Substitutions in a minibinder against an OsmC family peroxiredoxin

The target is an OsmC family peroxiredoxin from Bacteroidota.

Target sequence: MTKVTANNGKENYLVEIHSPSGNRIIADEPEEKGGQDKGFSPKELLASALAACTSATVRIFCNRKEWDAKNVHVEIELVEEEGKTIFNRKLQLEGNLDETQRHTLLNVANACPIHKILTHAITVETTLV

Starting binder sequence: GPAEDRRRKRRIRRAASNLMDIMFLEFDEFVQRALERGLYDSADGREAQKLFIRIMGSENDILYDAENADEAARAYRRMKRLAREFRRVARKV

This is the structural model for those sequences.
């Protein structure tokens, strides 16, 4: 089970988020949306989850296969259109990798757990406590 | 009990890892052949890629999500089924 807690003091977009083990991040919004740009926006956090999962999944696979991936670079662009959200993912692989290996790693990226979550049905259940 | 369940899970995890290693070799061969023949983006090529992704997903379920040996075993049966289907589709390429 994955859990986070989020607390807002009184400023409209400023949120402090903690993991159970004590990791901490700040969420906010840019000034043009009324925030103070003191942290990642919620949508940037969503894109970050996919970027981190993609990078880690590819790295773990390369280490398992002893493939020479010197750098795994991931860019995520989140685009909203009529009734859908598109995550445009660019994967850049630096290292001694041939064409076959690069195509394999593209498929490995598609198998990351956050990719699976984002491409299947999602339910949000809310309770007031 | 719990020690027996953990031992059975470890055996299933090892079997899944071995199958995944084999599937990676087969996928690499498929990719090379598909690119040489211009069929990587064909309907069969895309289906083989989708099946490979699902095989990896089944291994992930075994390694990270299964709470007990029975859940791992169900995921491993699914993984084997997907491996057979991948081989059938990849042969068309």
């Amino acid at each position: 089970m994955t859990k986070v807690t989020a607390n807002n003091g009184k400023e409209n977009y400023l949120v402090e988020i903690h993991s159970p083990s004590g990791n901490r991040i700040i969420a906010d919004e840019p000034e043009e949306k009324g925030g103070q740009d003191k942290g990642f926006s919620p949508k940037e956090l969503l894109a970050s989850a996919l970027a981190a999962c993609t990078s880690a999944t590819v790295r773990i696979f390369c280490n398992r296969k002893e493939w020479d991936a010197k750098n795994v670079h991931v860019e995520i662009e989140l685009v909203e259109e009529e009734g859908k959200t598109i995550f445009n993912r660019k994967l850049q692989l630096e290292g001694n990798l041939d064409e076959t290996q690069r195509h394999t790693l593209l498929n490995v990226a598609n198998a990351c757990p956050i990719h699976k979550i984002l491409t299947h049905a999602i339910t949000v259940e809310t309770t007031l406590v | 009990g719990p020690a027996e369940d953990r031992r059975r899970k470890r055996r299933i995890r090892r079997a899944a890892s071995n199958l995944m290693d084999i599937m990676f070799l087969e996928f690499d061969e498929f990719v090379q052949r598909a690119l040489e023949r211009g069929l990587y983006d064909s309907a069969d090529g895309r289906e083989a890629q989708k099946l490979f992704i699902r095989i990896m997903g089944s291994e992930n379920d075994i390694l990270y999500d299964a709470e007990n040996a029975d859940e791992a075993a169900r995921a491993y049966r699914r993984m084997k089924r997907l491996a057979r289907e991948f081989r059938r589709v990849a042969r068309k390429v």

All structures and outcomes described here come from computation, and none has been measured in an experiment.

1. Problem: Binder L35, in helix 1, rests against target E99 and H103. Does L35N render the binder less effective in predicted binding? Solution: Yes, far less effective, so the starting design stays. The variant cannot be placed reliably on the target. Polar asparagine is probably a poor replacement for leucine's hydrophobic packing against the histidine ring and the glutamate's carbon chain.

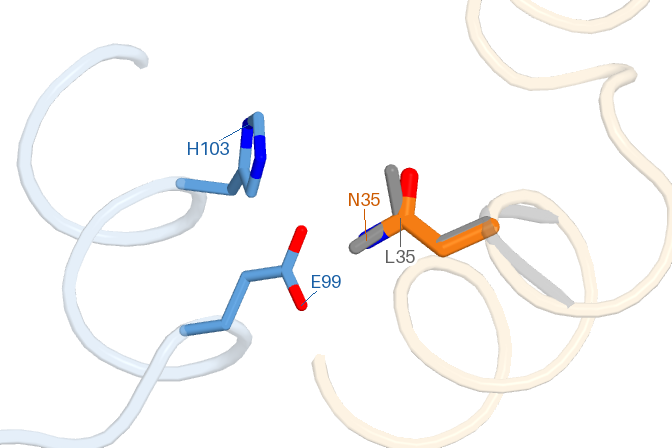
L35N, laid onto the earlier design's pose, with the old side chain gray, the new one orange, and target E99 and H103 blue. These views use one predicted model apiece and draw its polar contacts as dashes; the discussion ignores those that don't recur across predictions.

2. Problem: Say we engineer F24K into binder helix 1, replacing a ring that lies against target F61 and K65. Gain, loss, or no real change in predicted binding? Solution: A large loss. No dependable bound arrangement emerges. Lysine likely gives up hydrophobic contact while bringing positive charge close to target R64 and K65.

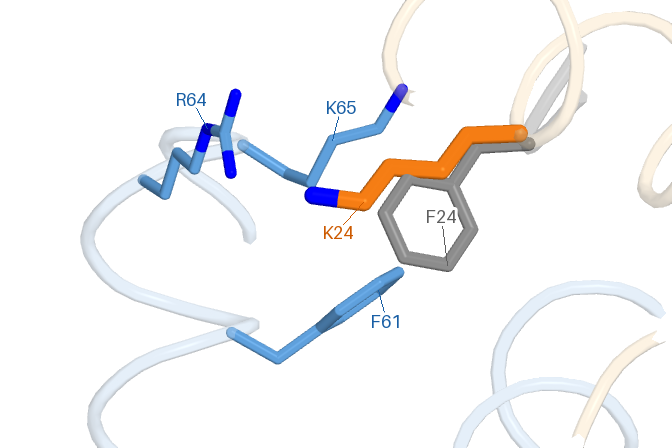
F24K with target F61, R64 and K65.

3. Problem: Binder Q49, in helix 2, contacts target N107. Is predicted binding preserved, improved, or reduced following Q49K? Solution: Preserved, and the substitution is not kept. K49 also lies against N107, suggesting that another long, flexible side chain can stand in for glutamine.

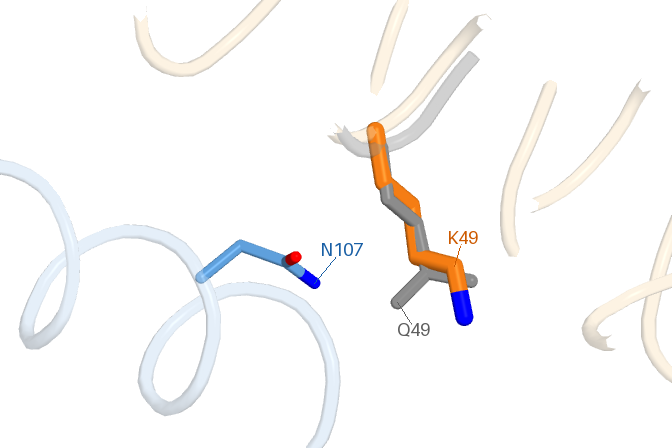
Q49K with target N107.

4. Problem: Binder Q32, in helix 1, only grazes target T100. Does Q32N make the modelled binder less effective? Solution: No; about equally effective, and Q32 stays. N32 forms a hydrogen bond to T100, which may be worth little more than the bonds to water it replaces.

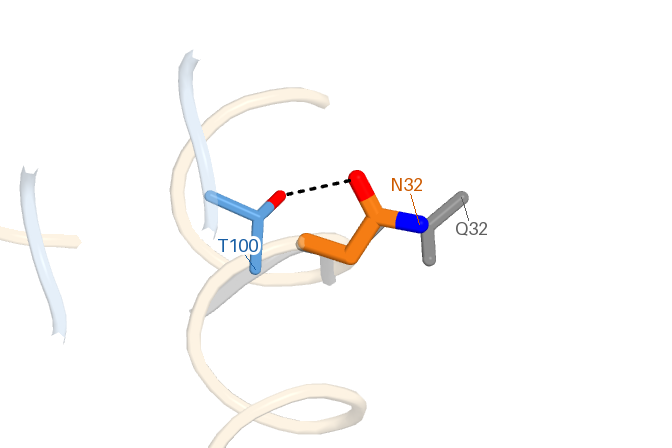
Q32N with target T100.

5. Problem: Say we introduce L35H where the binder's leucine meets target E99 and H103. Gain, loss, or no real change in computed binding? Solution: A large loss. The binder's position becomes uncertain. Histidine, like asparagine, is more polar than leucine and differently shaped, so this site seems to prefer an aliphatic side chain.

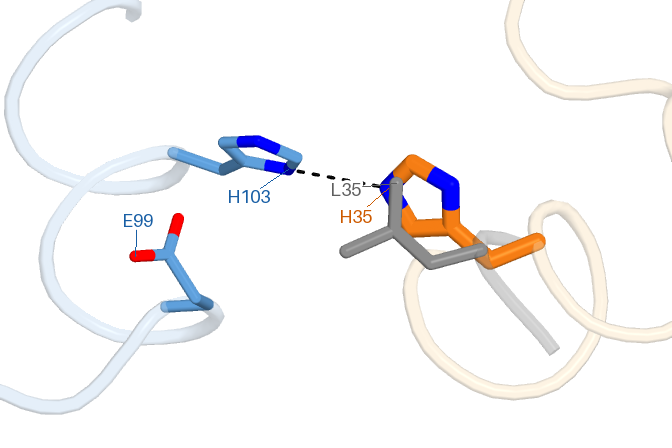
L35H with target E99 and H103.

6. Problem: Binder F27, in helix 1, covers target T104 and N107. Is predicted binding preserved, improved, or reduced following F27E? Solution: Reduced. The resulting complex is too uncertain to assign contacts. Glutamate probably fails to replace the ring's broad surface, and burying a charge against neutral residues is costly.

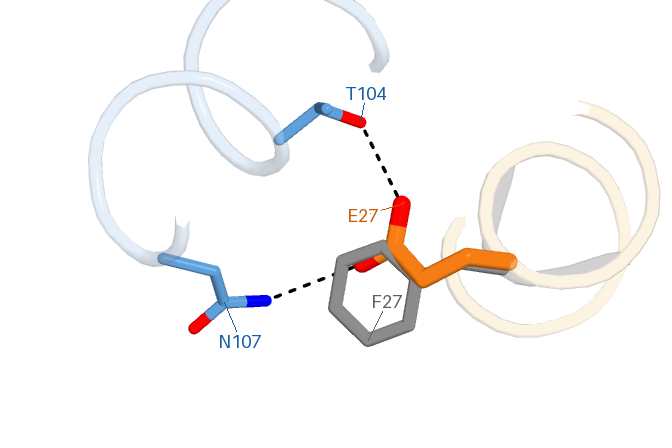
F27E with target T104 and N107.

7. Problem: Binder Q49 lies alongside target N107. Is Q49H predicted to render the binder less effective? Solution: Yes, far less effective. No trustworthy placement is found. Since lysine is tolerated here, the shorter, stiffer histidine may lack the reach or flexibility to fit against N107.

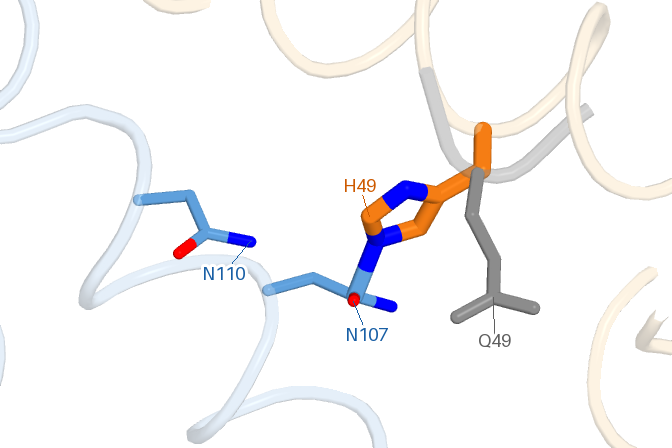
Q49H with target N107 and N110.

8. Problem: Say we engineer F24Y into the binder, adding a hydroxyl to the ring that touches target F61 and K65. Gain, loss, or no real change in predicted binding? Solution: No real change, so the variant is set aside. Y24 touches the same residues. The retained ring presumably does the work, with the hydroxyl adding little.

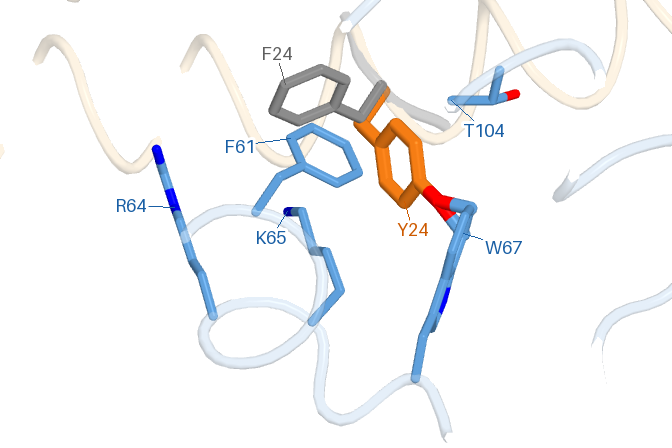
F24Y with target F61, R64, K65, W67 and T104.

9. Problem: Y40, in a binder loop, leans on target H103 and hydrogen-bonds to target N107. Is modelled binding preserved, improved, or reduced following Y40G? Solution: Greatly reduced. The variant has no well-defined position on the target. Glycine removes the side chain behind both interactions and may also loosen the loop.

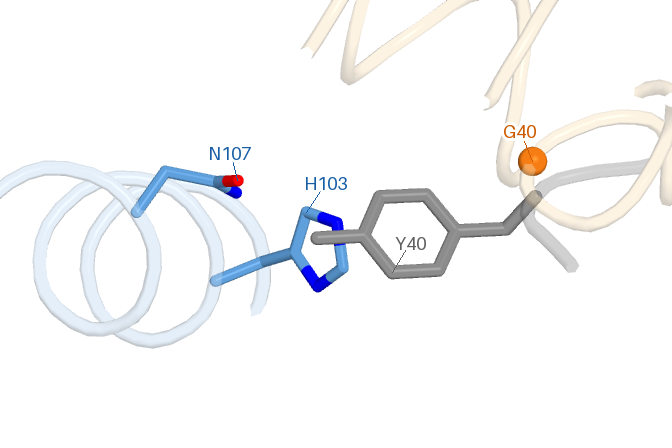
Y40G with target H103 and N107.

10. Problem: Binder Y40 spans target H103 and N107. Does Y40S render the binder less effective in the prediction? Solution: Yes, less effective. Again the bound geometry is unresolved. Serine keeps a hydroxyl, but without the ring it probably can neither cover H103 nor reach N107.

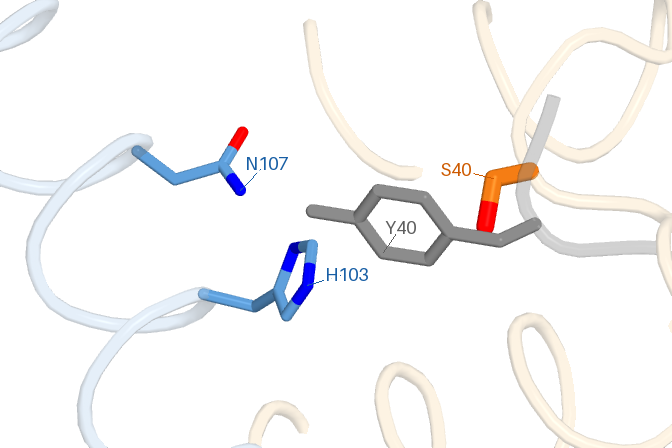
Y40S with target H103 and N107.

11. Problem: Say we put L25D into binder helix 1, where leucine makes no consistent contact with the target. Gain, loss, or no real change in predicted binding? Solution: Gain, and this variant becomes the best design so far. D25 forms a salt bridge with target K65. The likely benefit is that an idle position now complements a nearby positive charge without sacrificing existing packing.

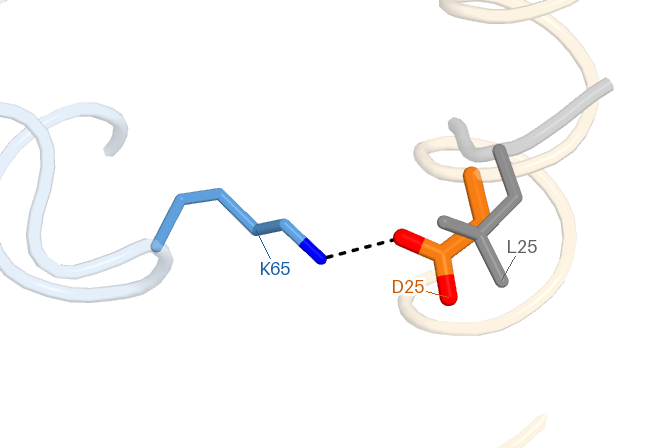
L25D with target K65.

12. Problem: In the binder carrying L25D, F24 contacts target F61, R64 and K65. Is predicted binding preserved, improved, or reduced following F24M? Solution: Improved, making F24M/L25D the best design so far. M24 keeps the same partners. Binder Q32 now meets target T100 and binder F52 meets target F61, while binder V31 loses touch with target H103. Methionine is hydrophobic but more flexible than phenylalanine, which may let the helices settle more favorably.

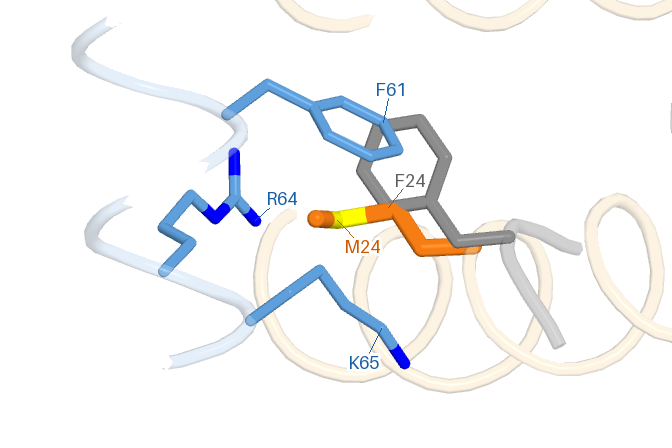
F24M with target F61, R64 and K65.

13. Problem: In the best design so far, binder Q49 both rests against and hydrogen-bonds to target N107. Does Q49S make the modelled binder less effective? Solution: Yes, less effective, so Q49 stays. S49 only brushes N107, and the hydrogen bond is gone. Serine appears too short to span the gap.

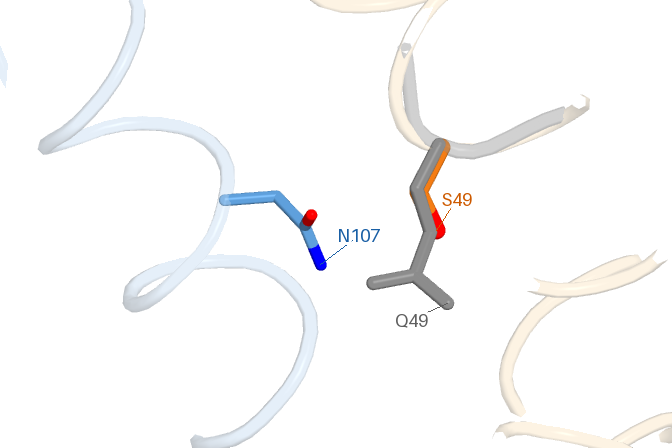
Q49S with target N107.

14. Problem: Say we engineer M20E into binder helix 1, where methionine lies against target R64. Gain, loss, or no real change in computed binding? Solution: Loss. E20 makes a salt bridge with R64, but binder Q49 loses its hydrogen bond to target N107, and binder F52 and M56 lose contact with target F61 and V108, respectively. The charge pair probably does not repay the loss of nonpolar packing.

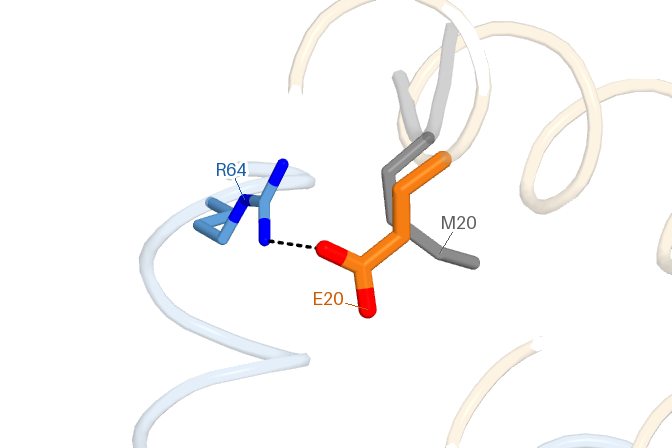
M20E with target R64.

15. Problem: Binder V31, in helix 1, sits against target T100. Is predicted binding preserved, improved, or reduced following V31Y? Solution: Greatly reduced. Y31 meets target H103 instead. Binder D21, M24 and D28 gain contacts with target K65, W67 and T100, respectively, but target R64 loses its backbone hydrogen bond with binder S17, its packing with M20 and its salt bridge with D21. The bulky ring seems to shift helix 1 away from that arginine.

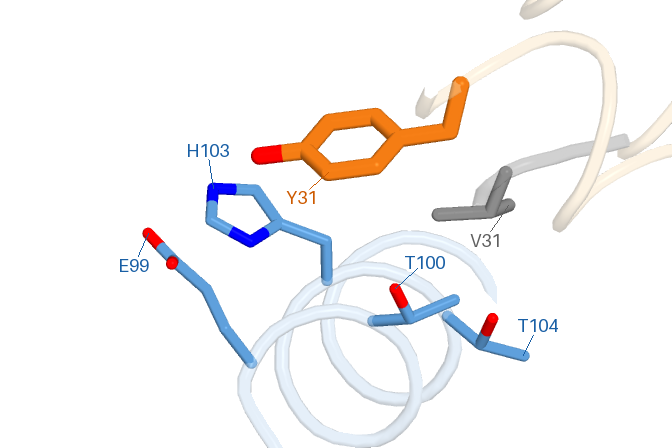
V31Y with target E99, T100, H103 and T104.

16. Problem: Binder M20 presses against target R64. Is M20D expected to render the binder less effective? Solution: Yes, less effective, and M20 stays. D20 forms a salt bridge with R64, with no contact changes elsewhere. Both acids fall short, suggesting that this arginine, already paired with binder D21 and E59, benefits more from a hydrophobic neighbor than from another charge.

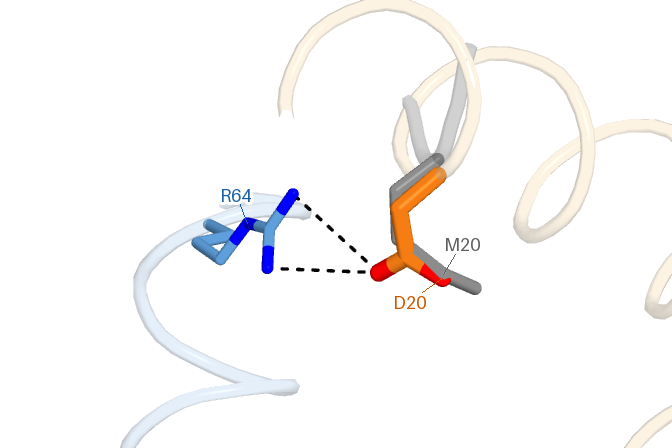
M20D with target R64.

17. Problem: Say we introduce D28V into binder helix 1, where aspartate touches target W67 and hydrogen-bonds to target T104. Gain, loss, or no real change in predicted binding? Solution: Gain, so F24M/L25D/D28V becomes the best design so far. V28 keeps the W67 contact and gives up the hydrogen bond. Valine likely suits the tryptophan's nonpolar surface and avoids the cost of stripping water from a carboxylate.

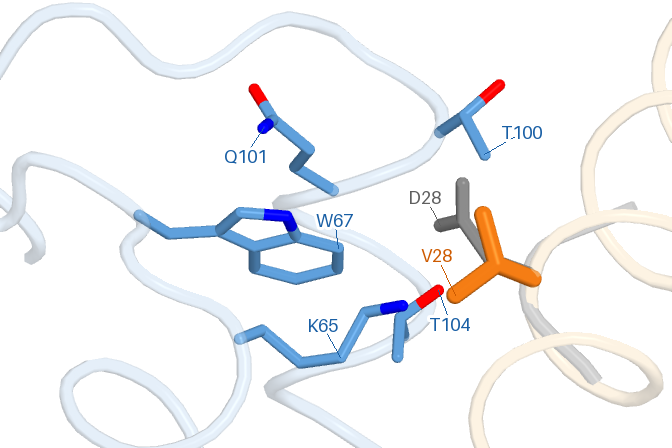
D28V with target K65, W67, T100, Q101 and T104.

18. Problem: Binder M24 nestles among target F61, R64 and K65. Is modelled binding preserved, improved, or reduced following M24E? Solution: Reduced, so M24 stays. E24 still touches F61 and K65 and forms salt bridges with R64 and K65. However, binder M20 and E59 lose their interactions with R64, and binder F52 leaves F61. With lysine also unfavorable here, the position seems to need an uncharged, largely hydrophobic side chain.

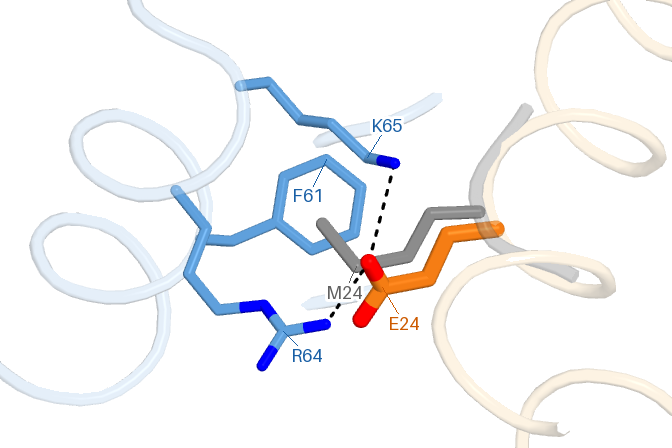
M24E with target F61, R64 and K65.

19. Problem: Binder Q49 lies against target N107 and shares a hydrogen bond with it. Does Q49N render the binder less effective in predicted binding? Solution: Yes, less effective, and Q49 stays. N49 keeps both interactions. Binder Y40 gains a hydrogen bond to the backbone of target H103, while binder D61 loses its salt bridge with target K116. The local contacts do not explain the decline, though the shorter side chain may draw helix 2 out of position.

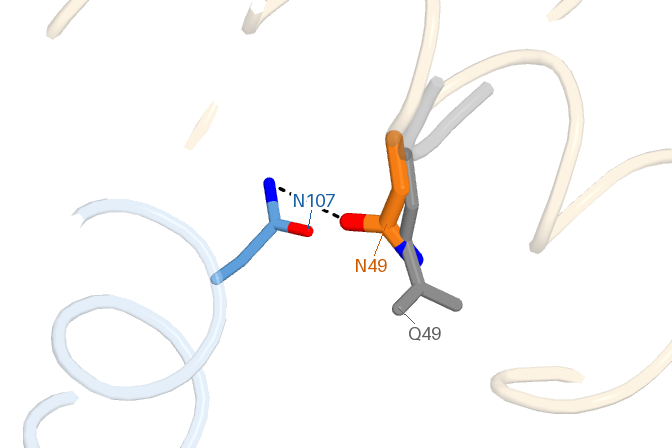
Q49N with target N107.

The best design overall is F24M/L25D/D28V. Its predicted binding is far better than that of the starting design, and its interface is modelled with confidence.

Final binder sequence: GPAEDRRRKRRIRRAASNLMDIMMDEFVEFVQRALERGLYDSADGREAQKLFIRIMGSENDILYDAENADEAARAYRRMKRLAREFRRVARKV

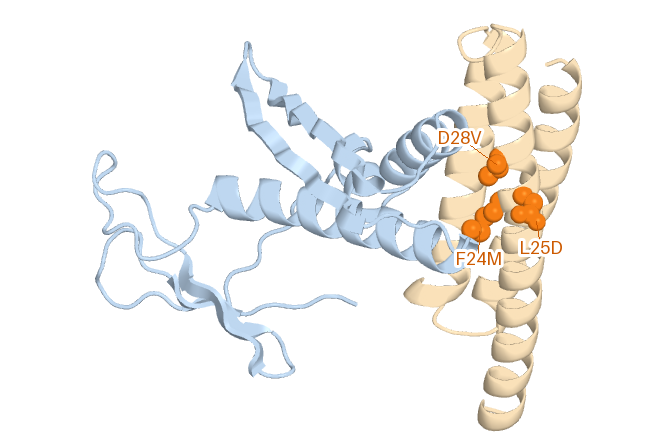
The whole final complex, with the target pale blue, the binder pale orange, and the side chains that differ from the start as orange spheres.

Against this target, the predictions favor a hydrophobic stripe along binder helix 1: M20 against target R64, M24 against target F61, R64 and K65, F27 over target T104 and N107, V28 beside target W67, a compact V31 against target T100, and L35 against target E99 and H103. Position 24 accepts phenylalanine or tyrosine but does best with methionine. In the binder's loop, position 40 favors tyrosine, whose ring and hydroxyl span target H103 and N107. In helix 2, position 49 favors a long, flexible side chain, glutamine or lysine, to meet N107. Binder F52, I53 and M56 add further packing, though no variant tests them.

Acidic residues appear best placed around this stripe, with binder D25 paired to target K65, binder D21 and E59 to target R64, and binder D61 to target K116; only D25 is tested directly. The predictions disfavor acids at binder positions 20, 27 and 28, either charge at 24, a bulky ring at 31, polar replacements at 35, small residues at 40, and shorter or stiffer ones at 49. In these models, a new salt bridge helps where it recruits an unused position and hurts where it replaces a hydrophobic residue already packed against the target.